Target, glutathione peroxidase from Basidiomycota: MSAAVKQLVDTAISSQFIAVFSKSYCPYCRKAKALLNELSLPEGKSIKVFELDELDNGADIQNYLAEKTGQRTVPNIFIQGKHVGGSDDLSKAKSSGALTKLIQV

Starting antibody Fv, numbered sequentially along each chain: VH: EVQLVESGGGLVQPGRSLRLSCAASGFTIDDYLTNWVRQAPGKGLEWVSGILDGAIDISYADSVQGRFTISRDNGKNSLYLQMNSLRAEDTALYFCAKDDFGGSEDGGIGVWGQGTMVTVSS VL: QSELTQPRSVSGSPGQSVTISCTGSSSKIGPIKDVHWYQQHPGKAPKLLISGNDKRPSGVPDRFSGSKSGNTASLTISGLQAEDEADYYCQSIDYSNDRTVFGTGTDVTVL

This is the structural model for those sequences.
Amino acid sequence: MSAAVKQLVDTAISSQFIAVFSKSYCPYCRKAKALLNELSLPEGKSIKVFELDELDNGADIQNYLAEKTGQRTVPNIFIQGKHVGGSDDLSKAKSSGALTKLIQV
Amino acid sequence: EVQLVESGGGLVQPGRSLRLSCAASGFTIDDYLTNWVRQAPGKGLEWVSGILDGAIDISYADSVQGRFTISRDNGKNSLYLQMNSLRAEDTALYFCAKDDFGGSEDGGIGVWGQGTMVTVSS
Amino acid sequence: QSELTQPRSVSGSPGQSVTISCTGSSSKIGPIKDVHWYQQHPGKAPKLLISGNDKRPSGVPDRFSGSKSGNTASLTISGLQAEDEADYYCQSIDYSNDRTVFGTGTDVTVL
Repeated sequence: MSAAVKQLVDTAISSQFIAVFSKSYCPYCRKAKALLNELSLPEGKSIKVFELDELDNGADIQNYLAEKTGQRTVPNIFIQGKHVGGSDDLSKAKSSGALTKLIQV
Repeated sequence: EVQLVESGGGLVQPGRSLRLSCAASGFTIDDYLTNWVRQAPGKGLEWVSGILDGAIDISYADSVQGRFTISRDNGKNSLYLQMNSLRAEDTALYFCAKDDFGGSEDGGIGVWGQGTMVTVSS
Repeated sequence: QSELTQPRSVSGSPGQSVTISCTGSSSKIGPIKDVHWYQQHPGKAPKLLISGNDKRPSGVPDRFSGSKSGNTASLTISGLQAEDEADYYCQSIDYSNDRTVFGTGTDVTVL
């Protein structure tokens, strides 16, 4: 695990309101992004998507995320620094009302 | 428990149609990639079609494109395969299959039905 | 047709190790794409044996292991047992069309 990869990922998680580690060809990633784009976010808040299949260090990022979170799969979703999980976790959070709370400032 | 049960197979003549059904229990079908996978007698596995989101994430193998239509009824928690213009080479055991995880890389097809046999013969 | 190539058959004596290769183009196998493995006994549905190149689902014995290097994935069965006699398939996703692809299949025989 590269120190540069660790810093890139940790900074993305801490600095982005919603960070989605994704692969452009993954149907679960497309589903999760569509769900997130339906949300009414607080003013000035946005979603940052990291398409790992388009990054030279994408495999290293995915390896570090697995070490950090226990989840290797994409999508790998963080909201306000908190690990939400994958597509099924996001869907469950939406249907339970937890997602509405996670996006409050 | 998580289960998939196929039905609707049978013996049909070339050019005719069949509709396969797959009843899912123990999970919400809309949350997971679900597939039809077929196996001709004595042959290997062939992916036929998959669906995750009924509007945007449907795909077909080249051999069935334009003849088969995959669909879901989320209210019945069921997957369907409409098979039109059937050919002898469509003869196979058809499995309903569920991807186990919400991501493409640590997933794989963890739940399979027992299959329903489709025989296309004169 | 399948574009993931596996040997047609592999054999070994009880207690030995056998390895099954799965080779494809970088669009199906590569550093970023995962390969899954399935075991199928005669007359039965396939069973997920290895997910994500090297992960064993619950209930899969630890004598089954997987690995991937470049465009080749491998399934190793150590301590071969009679019940391991079955067909084995790899599976991945083709980048060029985002479709699922199964390997050609390998018949494992226990001598």

All structures and binding outcomes here are computed predictions, not experimental measurements.

## Trial 1

With heavy Glu105→Asp / light Lys55→Glu installed, the design is predicted to bind about as well as the start, which remains the parent sequence, the best design so far. Heavy Asp105 keeps the salt bridge to target Lys23 and adds contacts with target Tyr25 and Val74. Light Glu55 removes a like charge near target Arg72, but these apparent gains bring no net benefit.

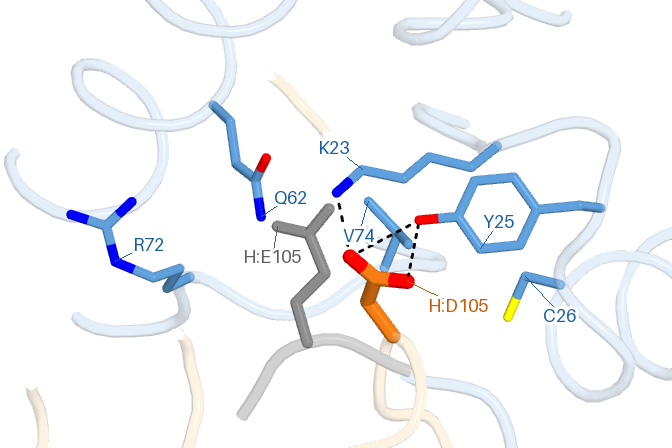
Heavy Glu105→Asp, with the old side chain gray, the new one orange, and target residues including Lys23, Tyr25 and Val74 blue. The close-ups each come from a single predicted structure, whose polar contacts are dashed; some don't hold up in repeat predictions, and the text doesn't count them.

## Trial 2

According to the model, heavy Leu52→Phe / heavy Asp99→Trp likely diminishes binding greatly. In the parent sequence, heavy Leu52 rests against target Pro27, Tyr28 and Lys31, and heavy Asp99 hydrogen-bonds to the same tyrosine. Two larger rings may crowd this patch, though the variant cannot be placed reliably.

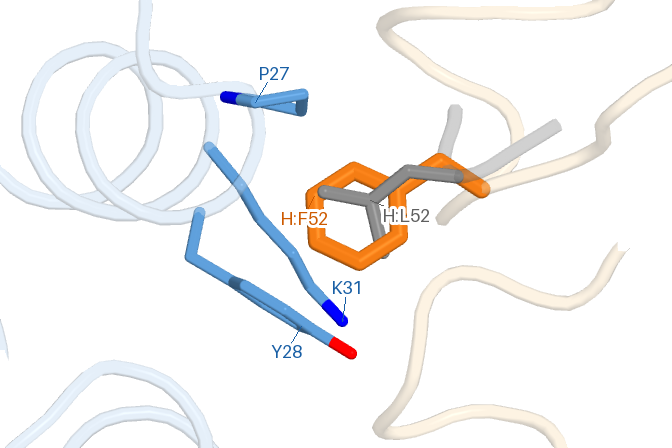
Heavy Leu52→Phe beside target Pro27, Tyr28 and Lys31.

## Trial 3

Relative to the parent sequence, heavy Asp31→Trp / heavy Glu105→Asp seems to strongly favor complex formation in the model. Heavy position 31 trades a salt bridge with target Lys31 for packing against target Ser91 and Lys92, where a broad indole can cover helix surface. Heavy Asp105 keeps the bridge to target Lys23 and belonged to the neutral pair in trial 1, so tryptophan is the likelier cause. Both substitutions carry forward.

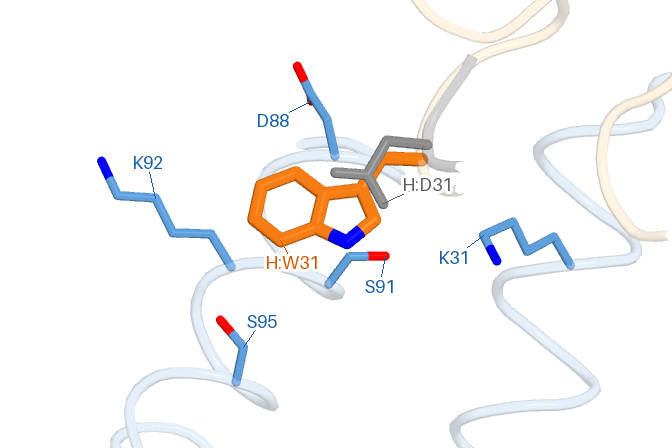
Heavy Asp31→Trp with target Lys31, Ser91 and Lys92.

## Trial 4

With heavy Ile56→Leu / heavy Asp99→Lys, predicted binding comes out far weaker than for the parent sequence. Heavy Lys99 still lies against target Tyr28 but loses the hydrogen bond, which a carboxylate can accept and a charged amine cannot. That probably outweighs the loss of heavy Ile56's faint contact with target Arg30 and Ala34. New salt bridges elsewhere do not compensate.

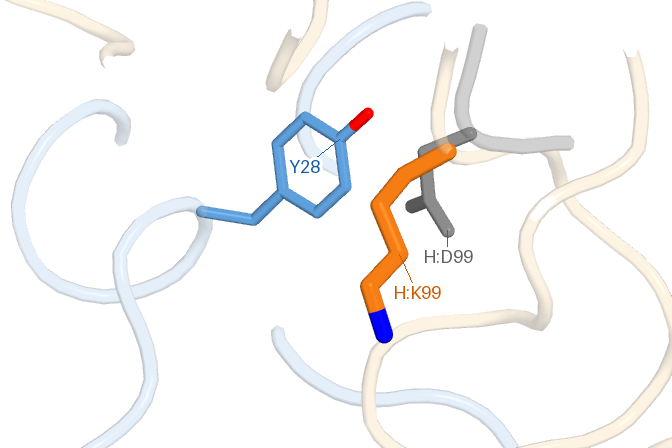
Heavy Asp99→Lys beside target Tyr28.

## Trial 5

For the binder carrying heavy Gly103→Ala / light Asp98→Met, modelled association is strongly disfavored relative to the parent sequence. Heavy Gly103 grazes target Tyr28 and Val74, while light Asp98 contacts target Tyr25 and pairs with Arg30. Methionine cannot form that salt bridge and alanine may strain the loop, but no dependable structure supports either explanation.

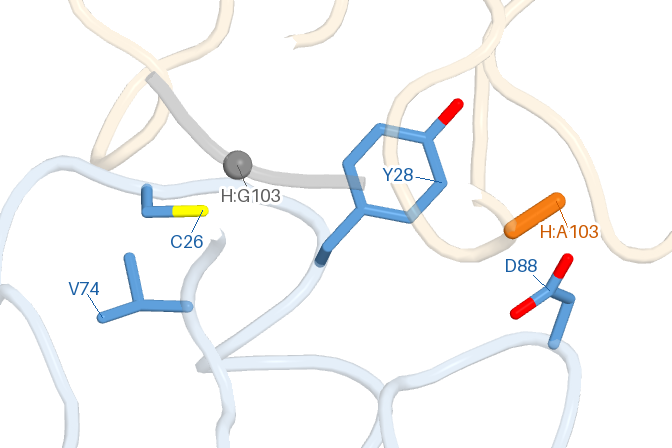
Heavy Gly103→Ala, overlaid on the parent pose, near target Tyr28 and Val74.

## Trial 6

With heavy Trp31→Asp / heavy Leu33→Phe installed, the design is expected to be a much poorer binder. Heavy Asp31 gives up target Ser91 and Lys92 and only skims Tyr28 and Lys31. Heavy Phe33 keeps its contacts with target Tyr28 and adds Pro27, which points to the missing tryptophan as the main cost.

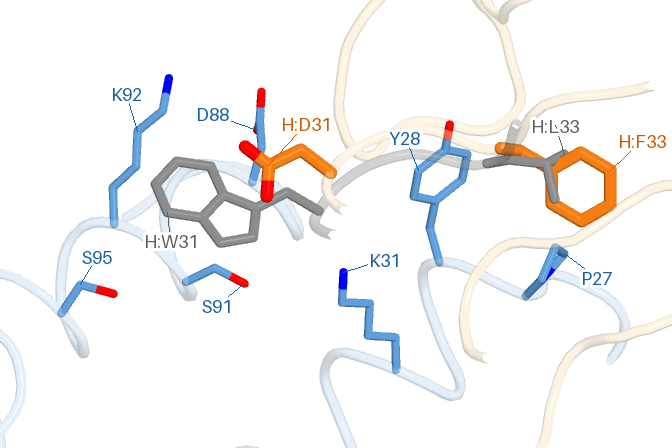
Heavy Trp31→Asp / heavy Leu33→Phe with target Pro27, Tyr28, Ser91 and Lys92.

## Trial 7

The model suggests that heavy Gly102→Ala / light Lys33→Glu sharply diminishes binding. Heavy Gly102 sits just within reach of target Tyr28, and light Lys33 lies against target Tyr25. The variant has no trustworthy bound structure, so lost loop flexibility and an unwelcome negative charge beside an aromatic ring are only possibilities.

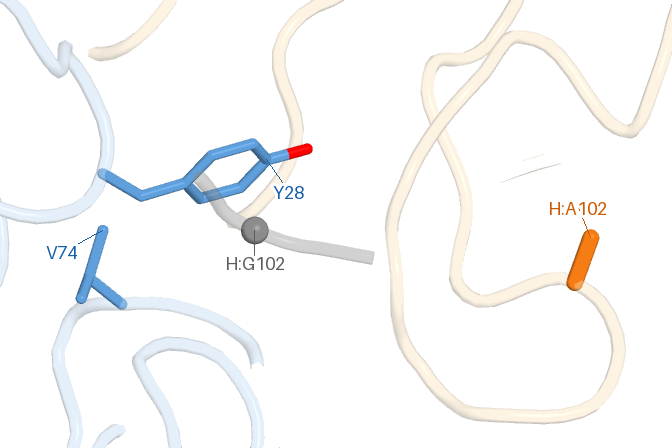
Heavy Gly102→Ala, overlaid on the parent pose, near target Tyr28 and Val74.

## Trial 8

Compared with the parent sequence, heavy Trp31→Thr / heavy Leu52→Met is predicted to disfavor complex formation. Heavy Thr31 meets target Asp88 instead of Ser91 and Lys92, while heavy Met52 keeps leucine's partners. The binder shifts: heavy Ala55 takes over from heavy Asp57 at target Pro27 and Arg30, and heavy Leu33 stops packing against target Tyr28. Threonine may be too small to anchor the original arrangement.

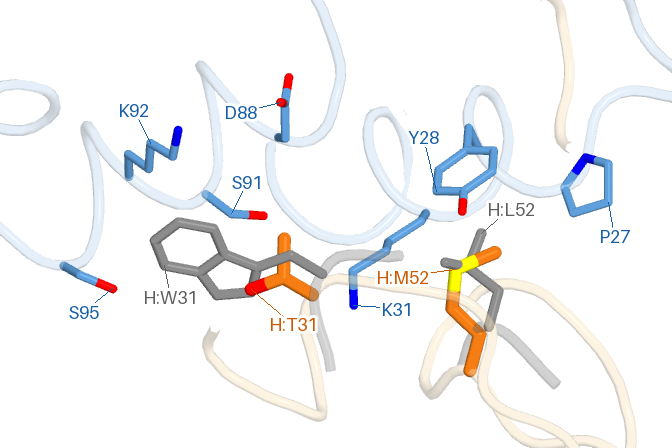
Heavy Trp31→Thr / heavy Leu52→Met with target Pro27, Tyr28, Asp88 and Lys92.

## Trial 9

With heavy Trp31→Glu / heavy Phe101→Trp, computed binding comes out much weaker than for the parent sequence. Heavy Glu31 loses the packing against target Ser91 and Lys92. Heavy Trp101 reaches target Asp88, but heavy Tyr32 loses its hydrogen bond to that residue. A tryptophan here apparently cannot stand in for the one removed.

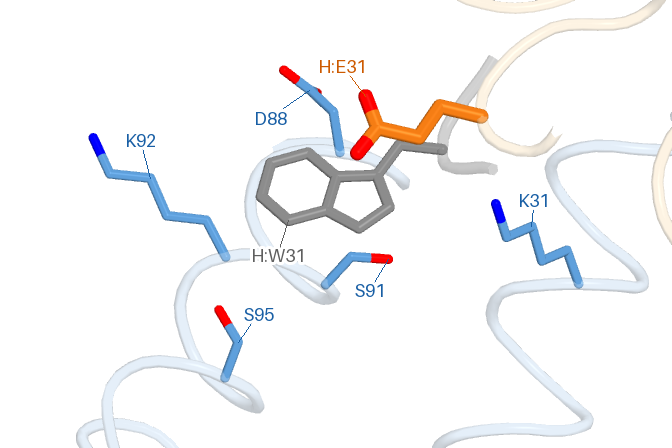
Heavy Trp31→Glu near target Asp88, Ser91 and Lys92.

## Trial 10

For the binder carrying heavy Asp106→Asn / light Ile93→Phe, predicted association is strongly favored over the parent sequence. Light Ile93 has no lasting contact, whereas phenylalanine reaches target Pro27, and aromatic rings pack well against proline. Heavy Asn106 lets go of target Arg72 and Thr73, and light Ile32 loses contacts too, so the new ring plausibly supplies the gain. Both substitutions join the parent sequence.

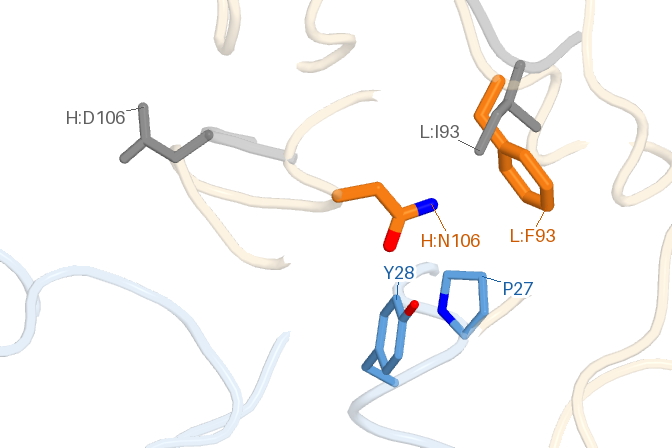
Heavy Asp106→Asn / light Ile93→Phe with target Pro27 and Tyr28, the old binder overlaid on the new pose.

## Trial 11

With heavy Trp31→Asp / heavy Ala55→Ser installed, the binder is predicted to be far inferior. The packing against target Ser91 and Lys92 disappears. Heavy Ala55 nestles against target Pro27 and Lys31 and makes a backbone hydrogen bond to Arg30, none of which the more polar serine sustains. Either loss could contribute.

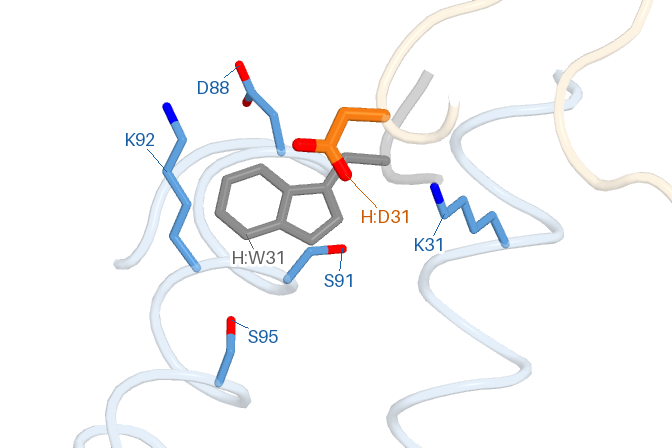
Heavy Trp31→Asp near target Lys31, Ser91 and Lys92.

## Trial 12

By the model's account, heavy Trp31→Asp / heavy Leu33→Phe likely diminishes binding greatly on this parent sequence too. Heavy Phe33 packs against target Pro27 and Tyr28, but heavy Asp31 makes only glancing contacts, and light Asp98 loses its salt bridge to target Arg30. Having light Phe93 present does not rescue the pair.

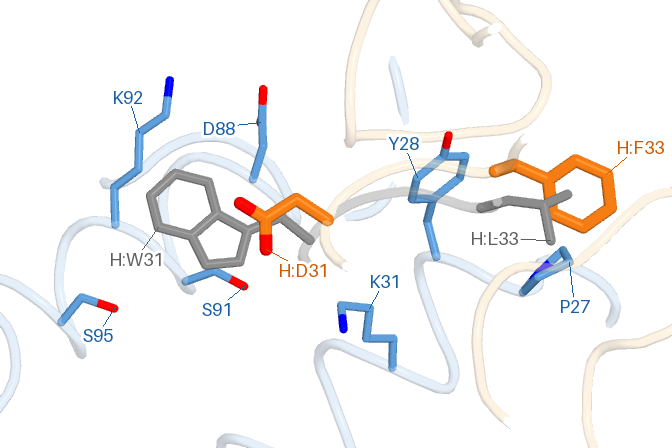
Heavy Trp31→Asp / heavy Leu33→Phe beside target Pro27, Tyr28, Ser91 and Lys92.

## Trial 13

Relative to the parent sequence, heavy Trp31→Ala / heavy Ile56→Val seems to strongly disfavor the modelled complex. Heavy Ala31 touches target Asp88 rather than Ser91 and Lys92, and heavy Val56 loses isoleucine's contact with target Pro27. Both replacements are nonpolar but smaller, suggesting that reach matters as well as hydrophobicity.

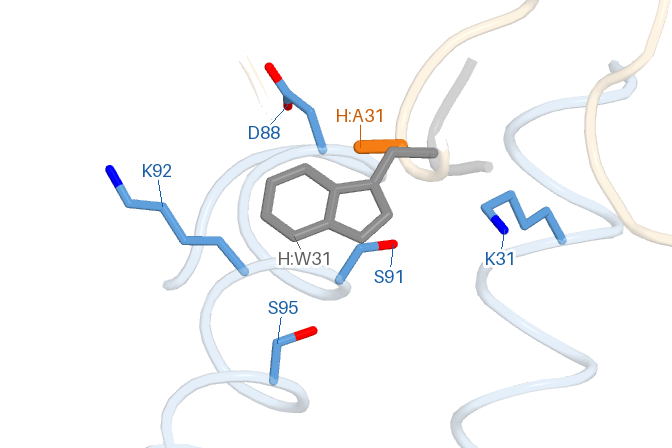
Heavy Trp31→Ala near target Asp88, Ser91 and Lys92.

## Trial 14

With heavy Trp31→Asp / light Lys55→Asp, predicted binding comes out far weaker than for the parent sequence. Light position 55 has no stable target contact before or after, which implicates the heavy substitution. Heavy Asp31 leaves target Ser91 and Lys92 for Asp88, where like charges may add a penalty.

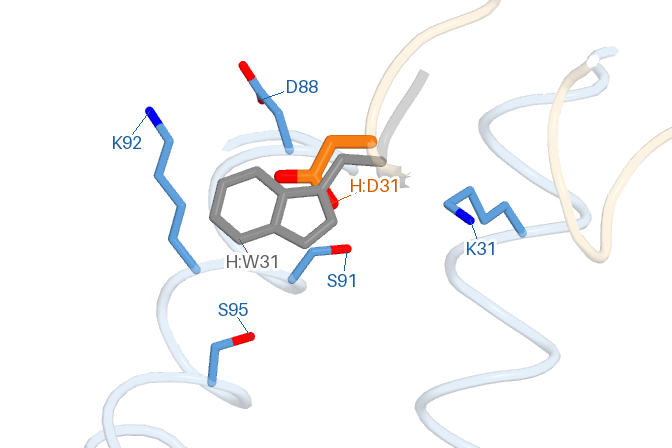
Heavy Trp31→Asp with target Asp88, Ser91 and Lys92.

## Trial 15

For the binder carrying heavy Asn106→Asp / light Ile32→Gly, computed association is on par with the parent sequence, which is retained. Heavy Asp106 regains target Thr73, while light position 32 exchanges a marginal contact with target Tyr25 for one with Lys23. Unless the effects cancel, both positions are tolerant, supporting light Phe93 as the source of the gain in trial 10.

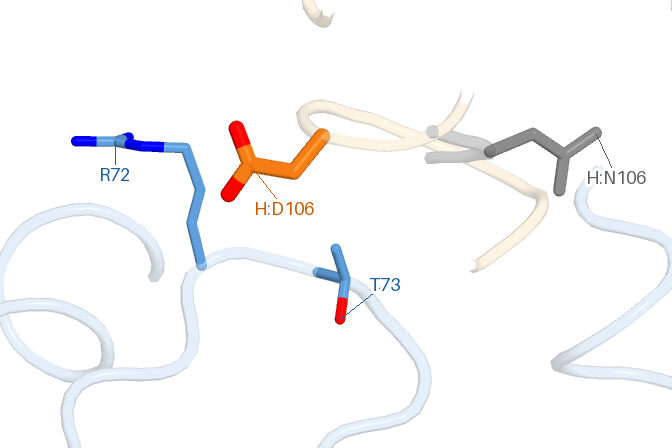
Heavy Asn106→Asp near target Arg72 and Thr73, the old binder overlaid on the new pose.

## Trial 16

With heavy Trp31→Asp / heavy Ile56→Lys installed, the design is expected to bind far less well. Heavy Asp31 forfeits the packing against target Ser91 and Lys92, and heavy Lys56 no longer holds target Pro27. Charged side chains seem poor replacements for these nonpolar contacts, even though light Ile32 gains contacts elsewhere.

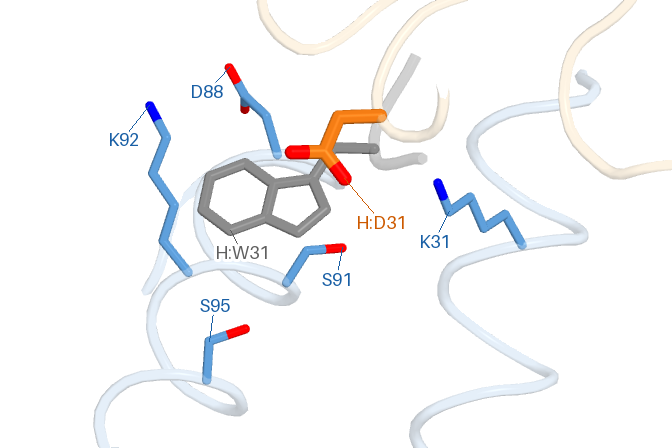
Heavy Trp31→Asp beside target Lys31, Ser91 and Lys92.

## Trial 17

The model indicates that heavy Tyr32→Asn / light Asp98→Thr likely weakens binding severely. The shorter heavy Asn32 loses tyrosine's hydrogen bond and packing with target Asp88, and neutral light Thr98 cannot form a salt bridge with target Arg30. The binder repositions, perhaps because both polar anchors are gone; their separate contributions are unknown.

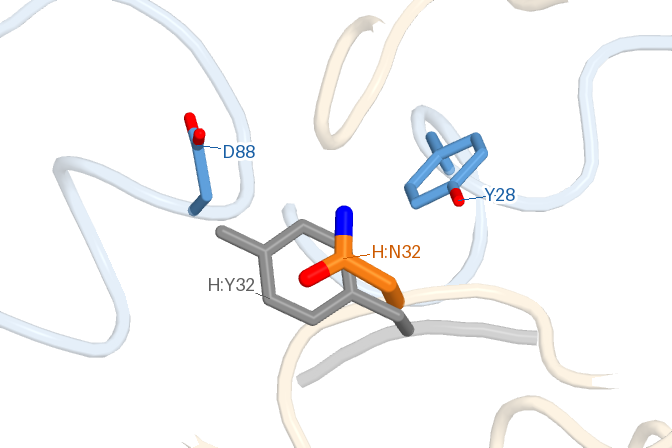
Heavy Tyr32→Asn near target Tyr28 and Asp88.

## What the target asks of a binder

The best design overall carries heavy Asp31→Trp / heavy Glu105→Asp / heavy Asp106→Asn / light Ile93→Phe. It is predicted to bind far better than the start, with a confidently modelled interface.

Its sequence: VH: EVQLVESGGGLVQPGRSLRLSCAASGFTIDWYLTNWVRQAPGKGLEWVSGILDGAIDISYADSVQGRFTISRDNGKNSLYLQMNSLRAEDTALYFCAKDDFGGSDNGGIGVWGQGTMVTVSS VL: QSELTQPRSVSGSPGQSVTISCTGSSSKIGPIKDVHWYQQHPGKAPKLLISGNDKRPSGVPDRFSGSKSGNTASLTISGLQAEDEADYYCQSFDYSNDRTVFGTGTDVTVL

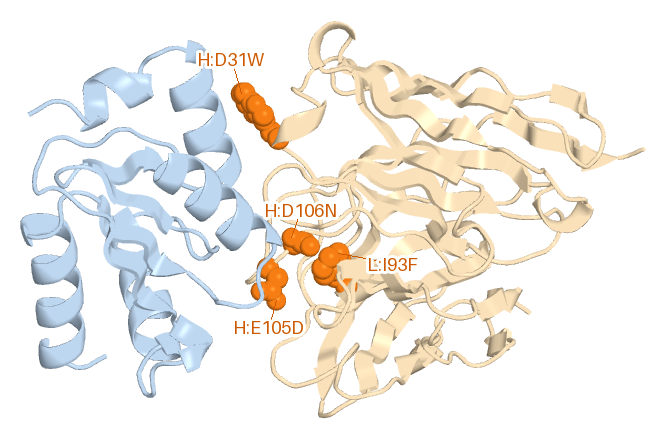
The final complex, with the target pale blue, the binder pale orange and side chains that differ from the start as orange spheres.

The predictions favor aromatic packing on two helical patches: tryptophan at heavy 31 against target Ser91 and Lys92, and phenylalanine at light 93 against target Pro27. Every variant replacing that tryptophan, whether with aspartate, glutamate, threonine or alanine, fares worse. Because all substitutions come in pairs, individual roles remain inferences.

The favored designs also keep nonpolar heavy Leu52, Ala55 and Ile56 around target Pro27, and aromatic light Tyr95 against target Tyr25. Their polar anchors are heavy Asp99 hydrogen-bonded to target Tyr28, heavy Tyr32 hydrogen-bonded to target Asp88, and acidic light Asp98 paired with target Arg30. Heavy 105 and 106 and light 32 and 55 appear more forgiving.

The predictions argue against small or charged residues at heavy 31 and 56, added bulk around target Tyr28, and removal of the polar anchors. More tentatively, they favor keeping glycine at heavy 102 and 103. Extra salt bridges elsewhere do not appear to make up for lost packing or a lost anchor.